A tyrosine on a helix of the PAZ domain of human Piwi-like protein 2 lay at the heart of this site, met by several heavy-chain residues of the binder, an antibody Fv. All structures and binding effects described here were computed, and none was measured.

Target sequence: CVLDVMHAIYQQNKEHFQDECTKLLVGNIVITRYNNRTYRIDDVDWNKTPKDSFTMSDGKEITFLEYYSKNYGITVKEEDQPLLIHRPSERQDNHGMLLKGEILLLPELSFMTG

Starting Fv: VH: QITLKESGPTLVKPTQTLTLTCSFSGFSISTYKYEVGWIRQPPGKALEWLALIGWLNSEFHTTSLKTRLTISKDTSKNQVVLTMTNMDPVDTATYYCARVAILGKDGNDAMDIWGQGTTVTVSS VL: ELVLTQPPSVSAAPGQKVTISCSGSSSDFESLYVSWYQQLPGTAPKLLIYDNSKRPSGIPDRFSGSKSGTSATLGITGLQTGDEADYYCGTWDSSGNVHVFGGGTELTVL

This is the structural model for those sequences.
């Protein structure tokens, strides 16, 4: 998964970890197997984790941890990973964060396609 | 309010294994933003970096002591443990644990909070 | 393996300025970031400067840092007797995945 890739970069180049992750991941396509969708990675949010909440389409607040447990039966193992950002050119209603049409993804649950 | 404290034996015999515990409060090491490192200082001599443990249990050790050092963490207890095998009188030093914080945009880290240190003497 | 070299000692009178150098043994040092630590007698080290030139909260602006090429410099102005300490530079050597300290500089204020 992408989290394994990030961990390898951290071990190889700890001093430049964030910059090297951005260089490697941004512009690449990932697949989320729990819903069989693909996303281009546009950025990494180093200040958000799965413990953060987002507003669902019905107005309720839920953490990413609770969301994946409730909707997919998935227990996220790494609760403090940074989040991947996808910025669609077409706005899609999804169950992620609704900030300026951004979709936030978990590296633990994302897989490189190439 | 951020604190770190070293604990363990103050006297060990040559060839024994030293185990030191760093207990800390006021921050978490479950994220990449904070790490915990160990540094020692022989009497009257310079600081010598030993090891750190970081994100996802990544371990880094000084090259000269790599085969003698093990470092581990227990995130739920806010503790980091250093183990050093085959102790020798030259390993007599004050041992510090310190928080390593990523303070810059590029992941530049510095040891921003230090424990008070614990003195370990290796003698027959 | 990267070696950081500092002068063993420096001295100056109260109120004056002193600088302490930290020289890296290889050109790789040019892309690395330097931290400076103060160790007062009988105490643990304390972070003075990070990211070559930035001060943590609570460090007075009479402490300054700079870096050019393979050399970094700690500057102290308005020298006080309470500044008598050992000073260490340090950096993360990314080629070896280790932290490196300089040998330390003893500052005497007289």
């Amino acid at each position: 998964c992408v989290l394994d890739v990030m961990h390898a970069i951290y071990q190889q180049n700890k001093e430049h970890f964030q910059d090297e992750c951005t260089k490697l991941l941004v512009g690449n396509i990932v697949i989320t197997r729990y819903n069989n969708r693909t996303y281009r990675i546009d950025d990494v949010d180093w200040n958000k984790t799965p413990k953060d909440s987002f507003t669902m389409s019905d107005g309720k607040e839920i953490t990413f941890l609770e969301y994946y447990s409730k909707n997919y039966g998935i227990t996220v193992k790494e609760e403090d990973q940074p989040l991947l950002i996808h910025r669609p050119s077409e706005r899609q209603d999804n169950h992620g964060m609704l900030l300026k049409g951004e979709i936030l993804l978990l590296p633990e649950l994302s897989f490189m396609t190439g | 309010q951020i604190t770190l404290k070293e604990s363990g034996p103050t006297l060990v015999k040559p060839t024994q294994t030293l185990t030191l515990t760093c207990s800390f409060s006021g921050f978490s090491i479950s994220t990449y933003k904070y790490e915990v490192g160990w540094i020692r200082q022989p009497p009257g001599k310079a600081l010598e970096w030993l090891a750190l443990i970081g994100w996802l249990n990544s371990e880094f050790h000084t090259t000269s002591l790599k085969t003698r050092l093990t470092i581990s963490k227990d995130t739920s207890k806010n503790q980091v443990v250093l183990t050093m095998t085959n102790m020798d009188p030259v390993d007599t030093a004050t041992y510090y644990c310190a928080r390593v914080a990523i303070l810059g945009k590029d992941g530049n880290d510095a040891m921003d909070i230090w424990g008070q240190g614990t003195t370990v003497t290796v003698s027959s | 393996e990267l070696v950081l070299t500092q002068p063993p000692s420096v001295s100056a009178a109260p109120g004056q300025k002193v600088t302490i150098s930290c020289s890296g043994s290889s050109s790789d040092f040019e892309s690395l970031y330097v931290s400076w630590y103060q160790q007062l007698p009988g105490t643990a080290p304390k972070l003075l400067i990070y990211d070559n030139s930035k001060r943590p909260s609570g460090i007075p602006d009479r402490f300054s840092g700079s870096k050019s090429g393979t050399s970094a410099t700690l500057g102290i102005t308005g020298l006080q007797t309470g500044d008598e300490a050992d000073y260490y530079c340090g950096t993360w050597d990314s080629s070896g995945n280790v932290h490196v300290f300089g040998g330390g500089t003893e500052l005497t204020v007289l």

Binder residues carry H: for the heavy chain or L: for the light chain, and target residues have no prefix. Numbering is sequential along each chain and follows no antibody scheme.

In the starting model that tyrosine, Tyr10, hydrogen-bonded to H:Glu35 and the backbone of H:Trp55, whose side chain lay against Leu3, Met6, Tyr10, Phe17, Gln81 and Pro82. H:Tyr32 rested on Phe17 and Trp46, while Lys14 formed salt bridges with H:Glu35 and H:Asp109. Each variant was built on and compared with the parent, the best design up to that point.

## Variant 1

H:T31Y/H:G54W was predicted to bind far more weakly. H:Thr31 in CDR-H1 had only grazed Asp80, and H:Gly54 in CDR-H2 had grazed Tyr10. The variant could not be placed reliably. Tryptophan may have crowded Tyr10, but neither substitution was tested alone.

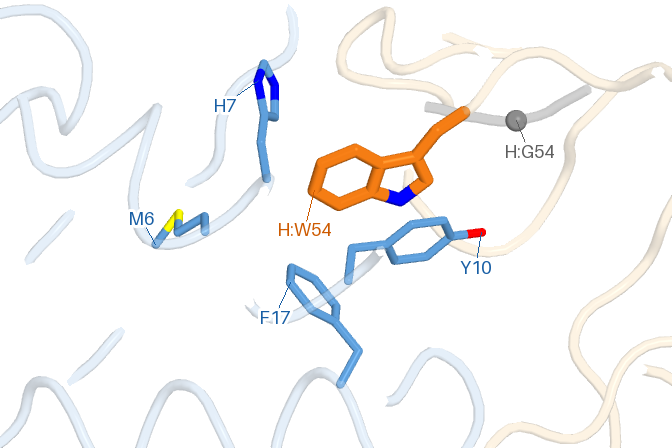
H:G54W is shown near Met6, His7, Tyr10 and Phe17, with the old side chain gray, the new one orange and target residues blue. Dashes in these pictures mark polar contacts in a single prediction; only those that persist from model to model count as bonds in the text.

## Variant 2

L:S94N in CDR-L3 left predicted binding about the same. Serine had skimmed Gln12 and Asn13, and the longer amide hydrogen-bonded to Asn13. Packing of H:Glu35 on Lys14 and L:Trp92 on Glu15 was lost, perhaps offsetting that bond.

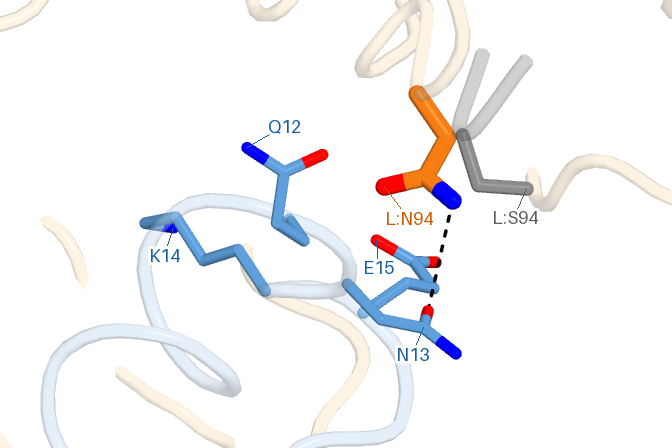
L:S94N is shown beside Gln12, Asn13, Lys14 and Glu15.

## Variant 3

With H:K105Y/L:W92E/L:S94N, the modelled interaction got much weaker. No dependable pose emerged. H:Lys105 in CDR-H3 had hardly reached Gln18, and L:S94N alone had been neutral. Suspicion therefore fell mainly on replacing L:Trp92, which had covered Lys14 and Glu15, with an acid that Glu15 could repel.

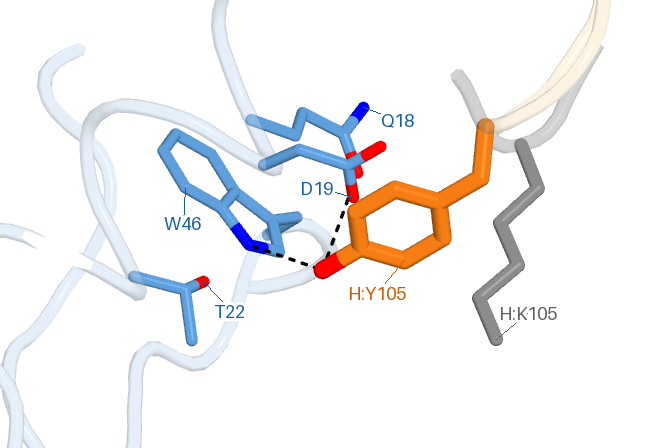
H:K105Y is shown with Gln18, Asp19, Thr22 and Trp46.

## Variant 4

H:G107Y in CDR-H3 was computed to be neutral. Where glycine had brushed Lys14 and Glu15, tyrosine packed against both, hydrogen-bonded to Tyr10 and made a backbone bond with Glu15. These gains may have been cancelled by losses elsewhere, including the H:Asp109 salt bridge to Lys14 and the H:Tyr32 bond to Gln18.

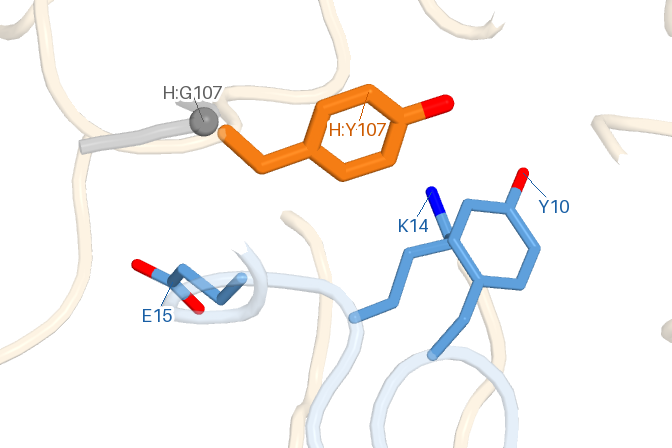
H:G107Y is shown beside Tyr10, Lys14 and Glu15.

## Variant 5

For H:S30R/H:L52Y/L:S94T, the predicted effect was negative. H:Ser30 in CDR-H1 had hydrogen-bonded to Asp80, whereas H:Leu52 in CDR-H2 had only just reached Lys14 and L:Ser94 was similarly peripheral. All three side chains grew, but the resulting pose was too uncertain to reveal a cause.

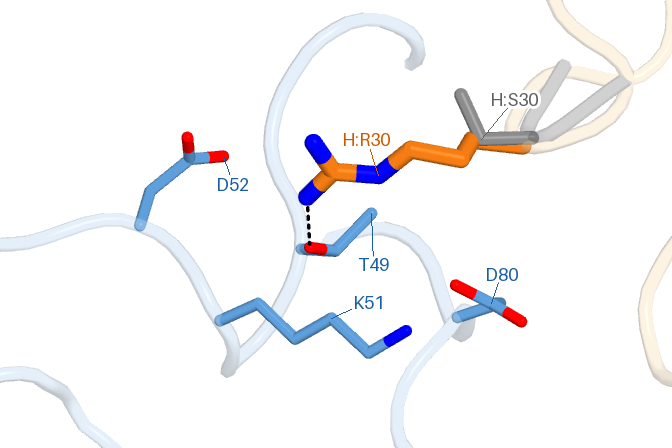
H:S30R is shown near Thr49, Lys51, Asp52 and Asp80, with the old binder laid onto the new pose.

## Variant 6

H:T31R/H:D106T was predicted to bind about as tightly as the parent. H:Arg31 exchanged a faint touch on Asp80 for a salt bridge to Asp52, packing on Thr49 and a bond to the Asn47 backbone. H:Thr106 in CDR-H3 stayed marginal, near Glu15 and His16. Arginine suited its acidic neighbour, yet the pair brought no net gain.

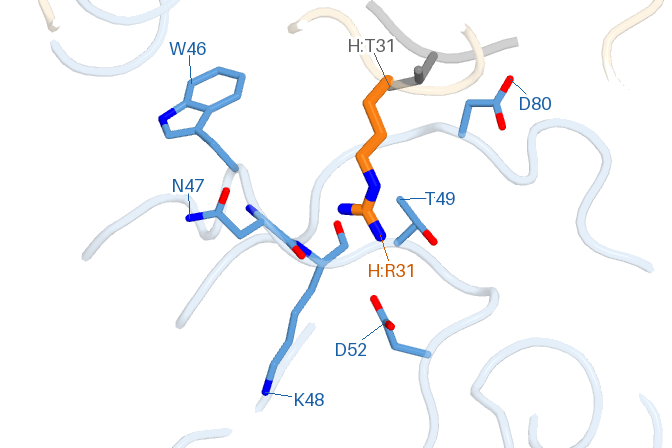
H:T31R is shown with Trp46, Asn47, Lys48, Thr49, Asp52 and Asp80.

## Variant 7

H:S30Y/L:S31Y made no clear difference to predicted binding. H:Tyr30 gave up serine's hydrogen bond to Asp80 for one to Lys51 and lay against both residues, apparently an even trade. In CDR-L1, L:Ser31 had brushed His16, and its replacement found no lasting contact.

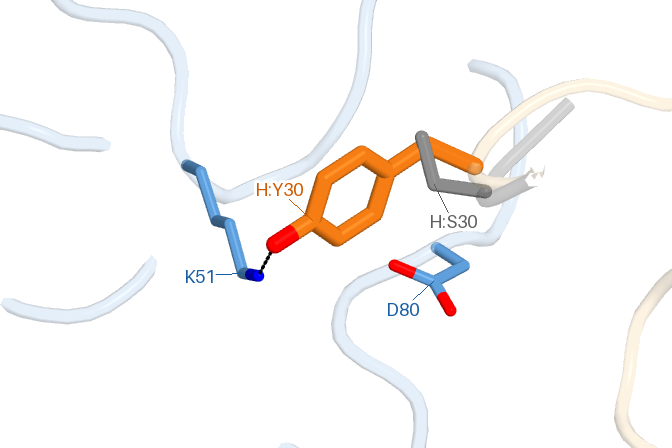
H:S30Y is shown by Lys51 and Asp80, with the old binder superimposed on the new pose.

## Variant 8

H:S30K/H:W55F/H:D106S was computed to be unfavorable. It replaced the serine bonded to Asp80, shrank the CDR-H2 ring spanning the hydrophobic patch around Tyr10, and removed a peripheral acid. Either of the first two could have mattered, but no trustworthy pose was available to distinguish them.

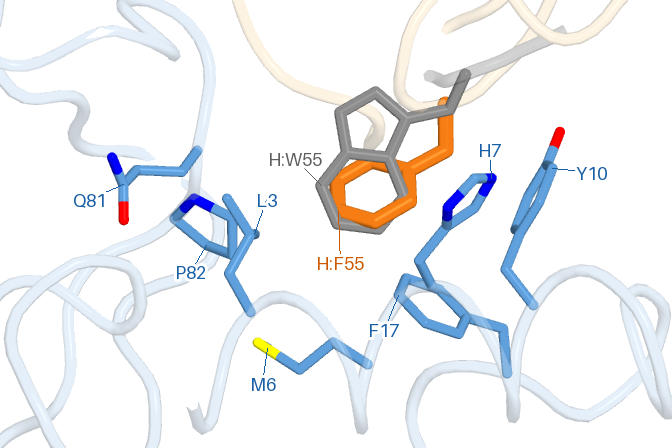
H:W55F is shown among Leu3, Met6, His7, Tyr10, Phe17, Gln81 and Pro82.

## Variant 9

With H:D109E/L:W92R, predicted binding was probably weaker. Both original residues had engaged Lys14, the CDR-H3 aspartate by charge and the CDR-L3 tryptophan by packing. Arginine might have been repelled by that lysine, although the new contacts could not be established.

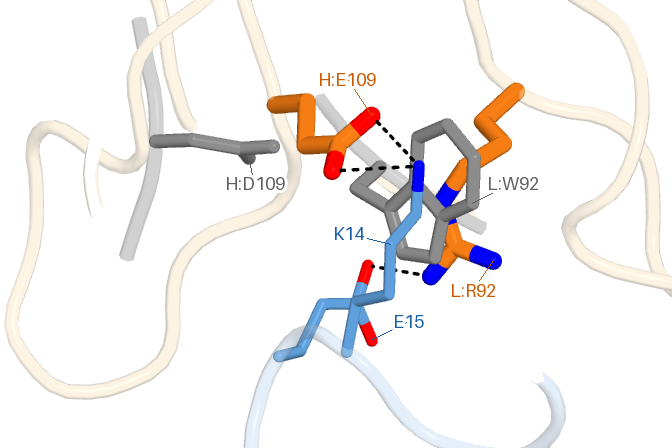
H:D109E/L:W92R is shown beside Lys14 and Glu15.

## Variant 10

H:A110G was predicted to bind more tightly and became the parent. Neither residue at this CDR-H3 position held a contact with the target. Its neighbour H:Asp109 lost both its salt bridge to Lys14 and its like-charge approach to Glu15. Glycine may have let the loop settle differently, but the contacts alone did not explain the gain.

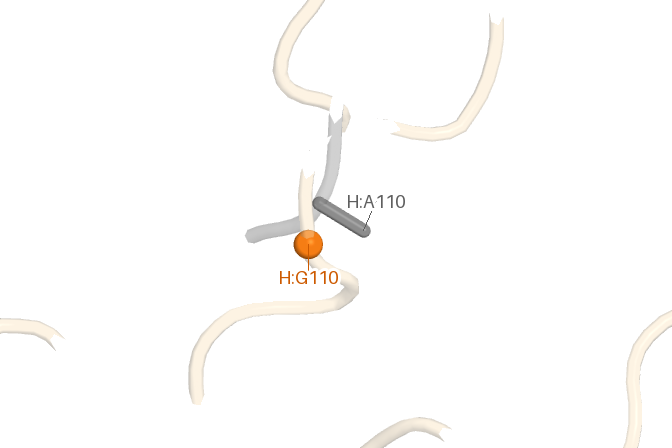
H:A110G is shown with no target residue close enough to draw.

## Variant 11

H:D106S/H:N108T left the modelled interaction essentially unchanged. Serine removed an acid from beside Asp19, and threonine lost asparagine's slight contact with Lys14 and Glu15. Any electrostatic relief may have been spent as H:Asp109 approached Glu15 again and H:Lys33 lost its bond to Asn47.

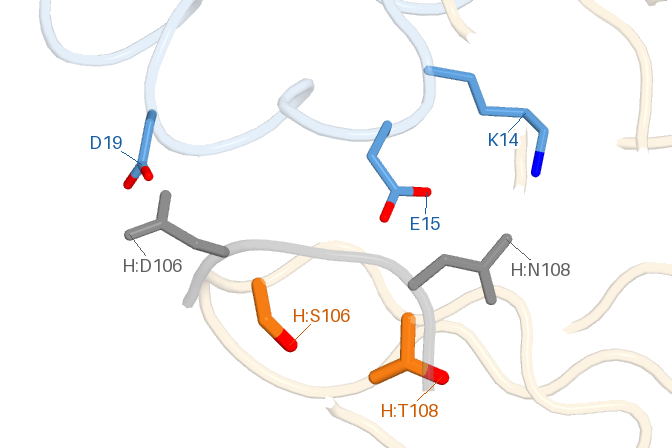
H:D106S/H:N108T is shown near Lys14, Glu15 and Asp19.

## Variant 12

For H:W55M, the predicted effect was neutral. Methionine kept the backbone bond to Tyr10 and packing on Tyr10, Phe17 and Pro82, but not on Leu3, Met6 or Gln81. The pose shifted, and H:Ser30 switched from Asp80 to Lys51. A flexible hydrophobic side chain thus seemed sufficient for the middle of this patch.

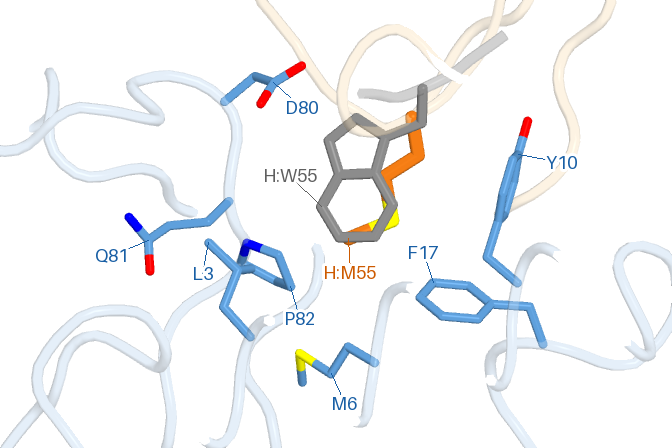
H:W55M is shown among Leu3, Met6, Tyr10, Phe17, Asp80, Gln81 and Pro82.

## Variant 13

H:K105D/L:L32Y was predicted to bind more weakly. H:Lys105 had lightly touched Gln18 and Asp19, while aspartate grazed only Gln18. In CDR-L1, tyrosine lost leucine's faint contact with Glu15. Reversing a charge near Asp19 was a plausible cost, though it was not isolated.

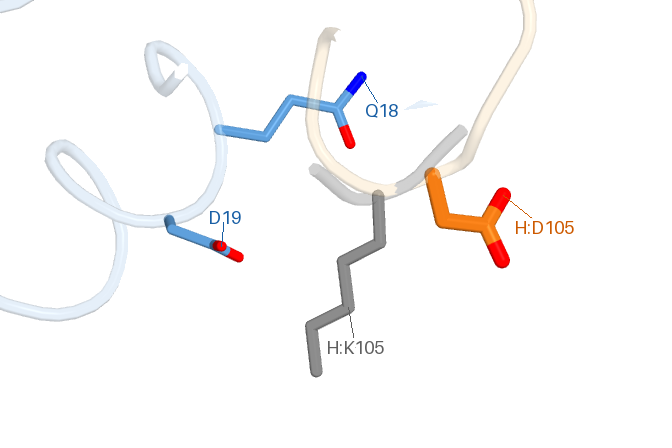
H:K105D is shown next to Gln18 and Asp19.

## Variant 14

H:G107E/L:W92T made the modelled interaction weaker. In this parent H:Gly107 shared a backbone hydrogen bond with Glu15, and L:Trp92 lay across Lys14 and Glu15. Neither replacement kept a stable contact. Threonine was probably too small to stand in for the ring, and glutamate may have been unwelcome near Glu15.

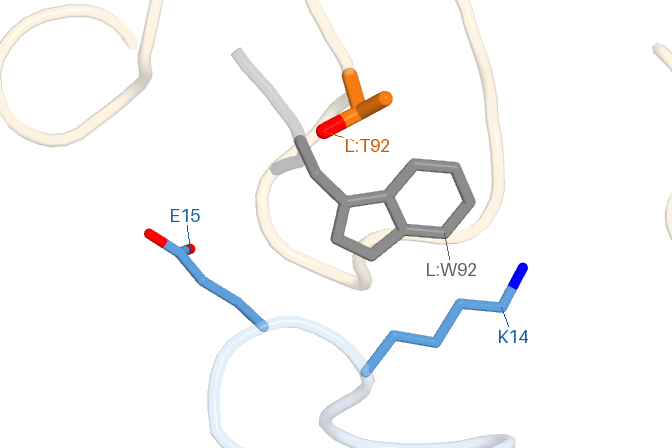
L:W92T is shown beside Lys14 and Glu15.

## Variant 15

With H:G104V/H:G107R, predicted binding stayed level. In CDR-H3, valine turned a glancing contact with Gln18 into packing on Gln18 and Trp46. Arginine traded the backbone bond with Glu15 for a hydrogen bond to His16 and a salt bridge to Asp19. H:Tyr32 meanwhile left Phe17 and H:Lys33 released Asn47, possibly balancing the gains.

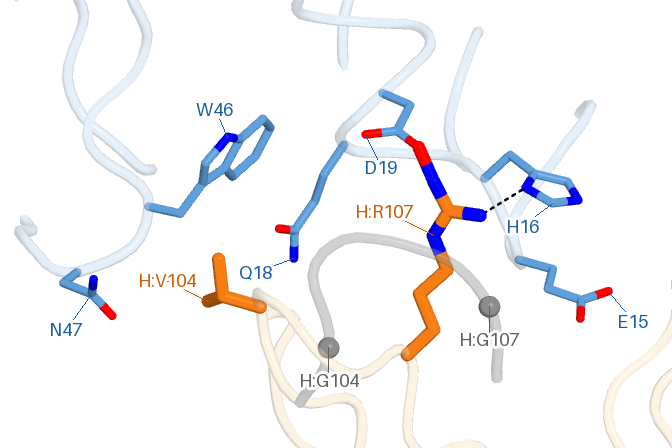
H:G104V/H:G107R is shown with Glu15, His16, Gln18, Asp19, Trp46 and Asn47.

## Variant 16

H:D106S/H:N108H/H:D109Y was computed to be favorable and was carried forward alongside H:A110G. Serine replaced the acid near Asp19, histidine lacked asparagine's light touch on Lys14 and Glu15, and tyrosine just reached that pair where aspartate had held no contact. Removing two negative charges near Glu15 and Asp19 may have helped. No single substitution could be credited, and H:D106S had been neutral when paired with H:N108T.

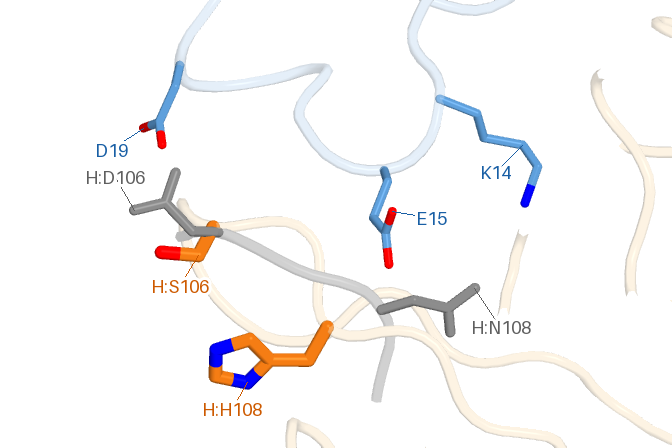
H:D106S/H:N108H is shown near Lys14, Glu15 and Asp19.

## Variant 17

With H:I29L/H:V36L, predicted binding was stronger, and this variant became the parent. Neither CDR-H1 position engaged the target before or after. H:Phe60 regained packing on Tyr10 that the previous step had lost, suggesting that the leucines acted indirectly, by adjusting the support beneath the binding loops.

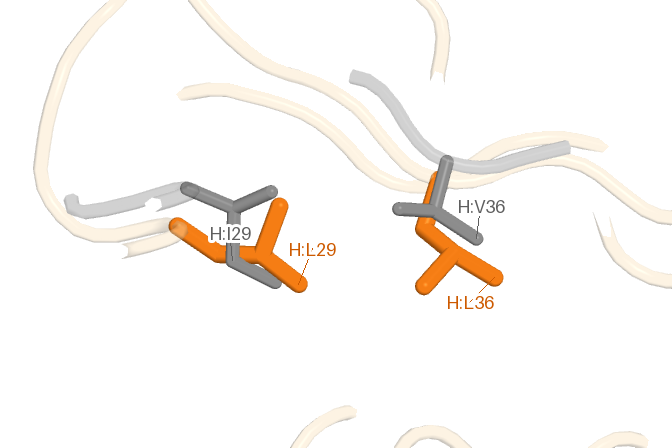
H:I29L/H:V36L is shown with no target residue within drawing range.

## Variant 18

H:H108K had a negative predicted effect. In the parent, this CDR-H3 histidine skimmed Glu15 and His16, whereas lysine found no steady partner despite the nearby acid. H:Tyr109 gained contacts with Lys14 and Glu15, but packing was lost between H:Tyr32 and Tyr10, H:Glu35 and Lys14, and H:Leu56 and Leu3. Those central losses may have outweighed the gains.

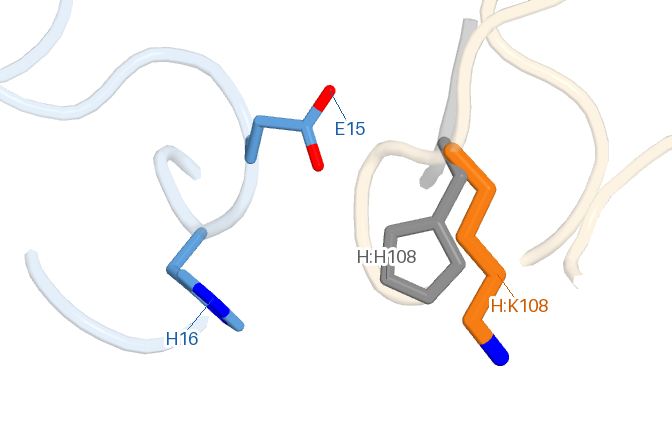
H:H108K is shown beside Glu15 and His16.

## The resulting design

Variant 17 was the best overall, combining H:I29L/H:V36L/H:D106S/H:N108H/H:D109Y/H:A110G with an unchanged light chain. It was predicted to bind far more tightly than the starting Fv, and its interface was modelled with moderate confidence.

Final Fv: VH: QITLKESGPTLVKPTQTLTLTCSFSGFSLSTYKYELGWIRQPPGKALEWLALIGWLNSEFHTTSLKTRLTISKDTSKNQVVLTMTNMDPVDTATYYCARVAILGKSGHYGMDIWGQGTTVTVSS VL: ELVLTQPPSVSAAPGQKVTISCSGSSSDFESLYVSWYQQLPGTAPKLLIYDNSKRPSGIPDRFSGSKSGTSATLGITGLQTGDEADYYCGTWDSSGNVHVFGGGTELTVL

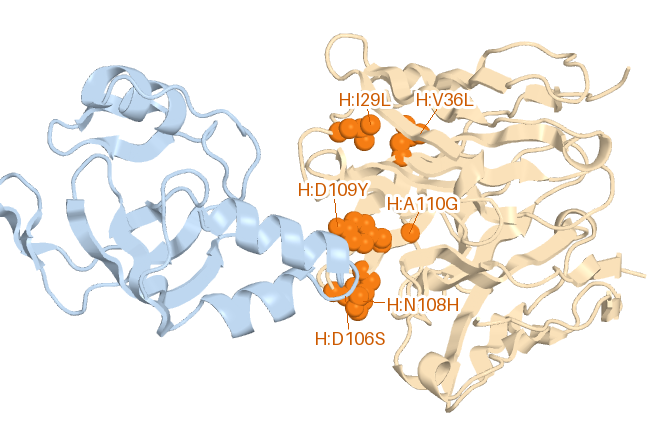
The whole final complex is shown with the target pale blue, the binder pale orange and the side chains that differ from the start as orange spheres.

## What the predictions favored

The predictions favored an aromatic and hydrophobic cluster around Tyr10, built from H:Tyr32, H:Trp55 and H:Phe60, with H:Leu56 against Leu3 and His7. Methionine was tolerated in place of H:Trp55. Polar contacts framed the cluster: the acid H:Glu35 engaged Tyr10 and Lys14, while the small hydroxyl residues H:Ser30 and H:Ser58 bonded to Asp80 and His7. The rings of H:Tyr109 and L:Trp92 also lay against Lys14. Every variant replacing L:Trp92 was predicted to be weaker or probably so, although each carried other substitutions.

Predicted gains came from around these anchors, through glycine at H:110, a less acidic CDR-H3 and the leucine pair in CDR-H1. Extra hydrogen bonds and salt bridges at the rim did not suffice. The predictions argued against lysine at H:108 and, less certainly because the substitutions came in groups, against bulk at H:54, a basic residue at H:30, and new acids facing Glu15 or Asp19.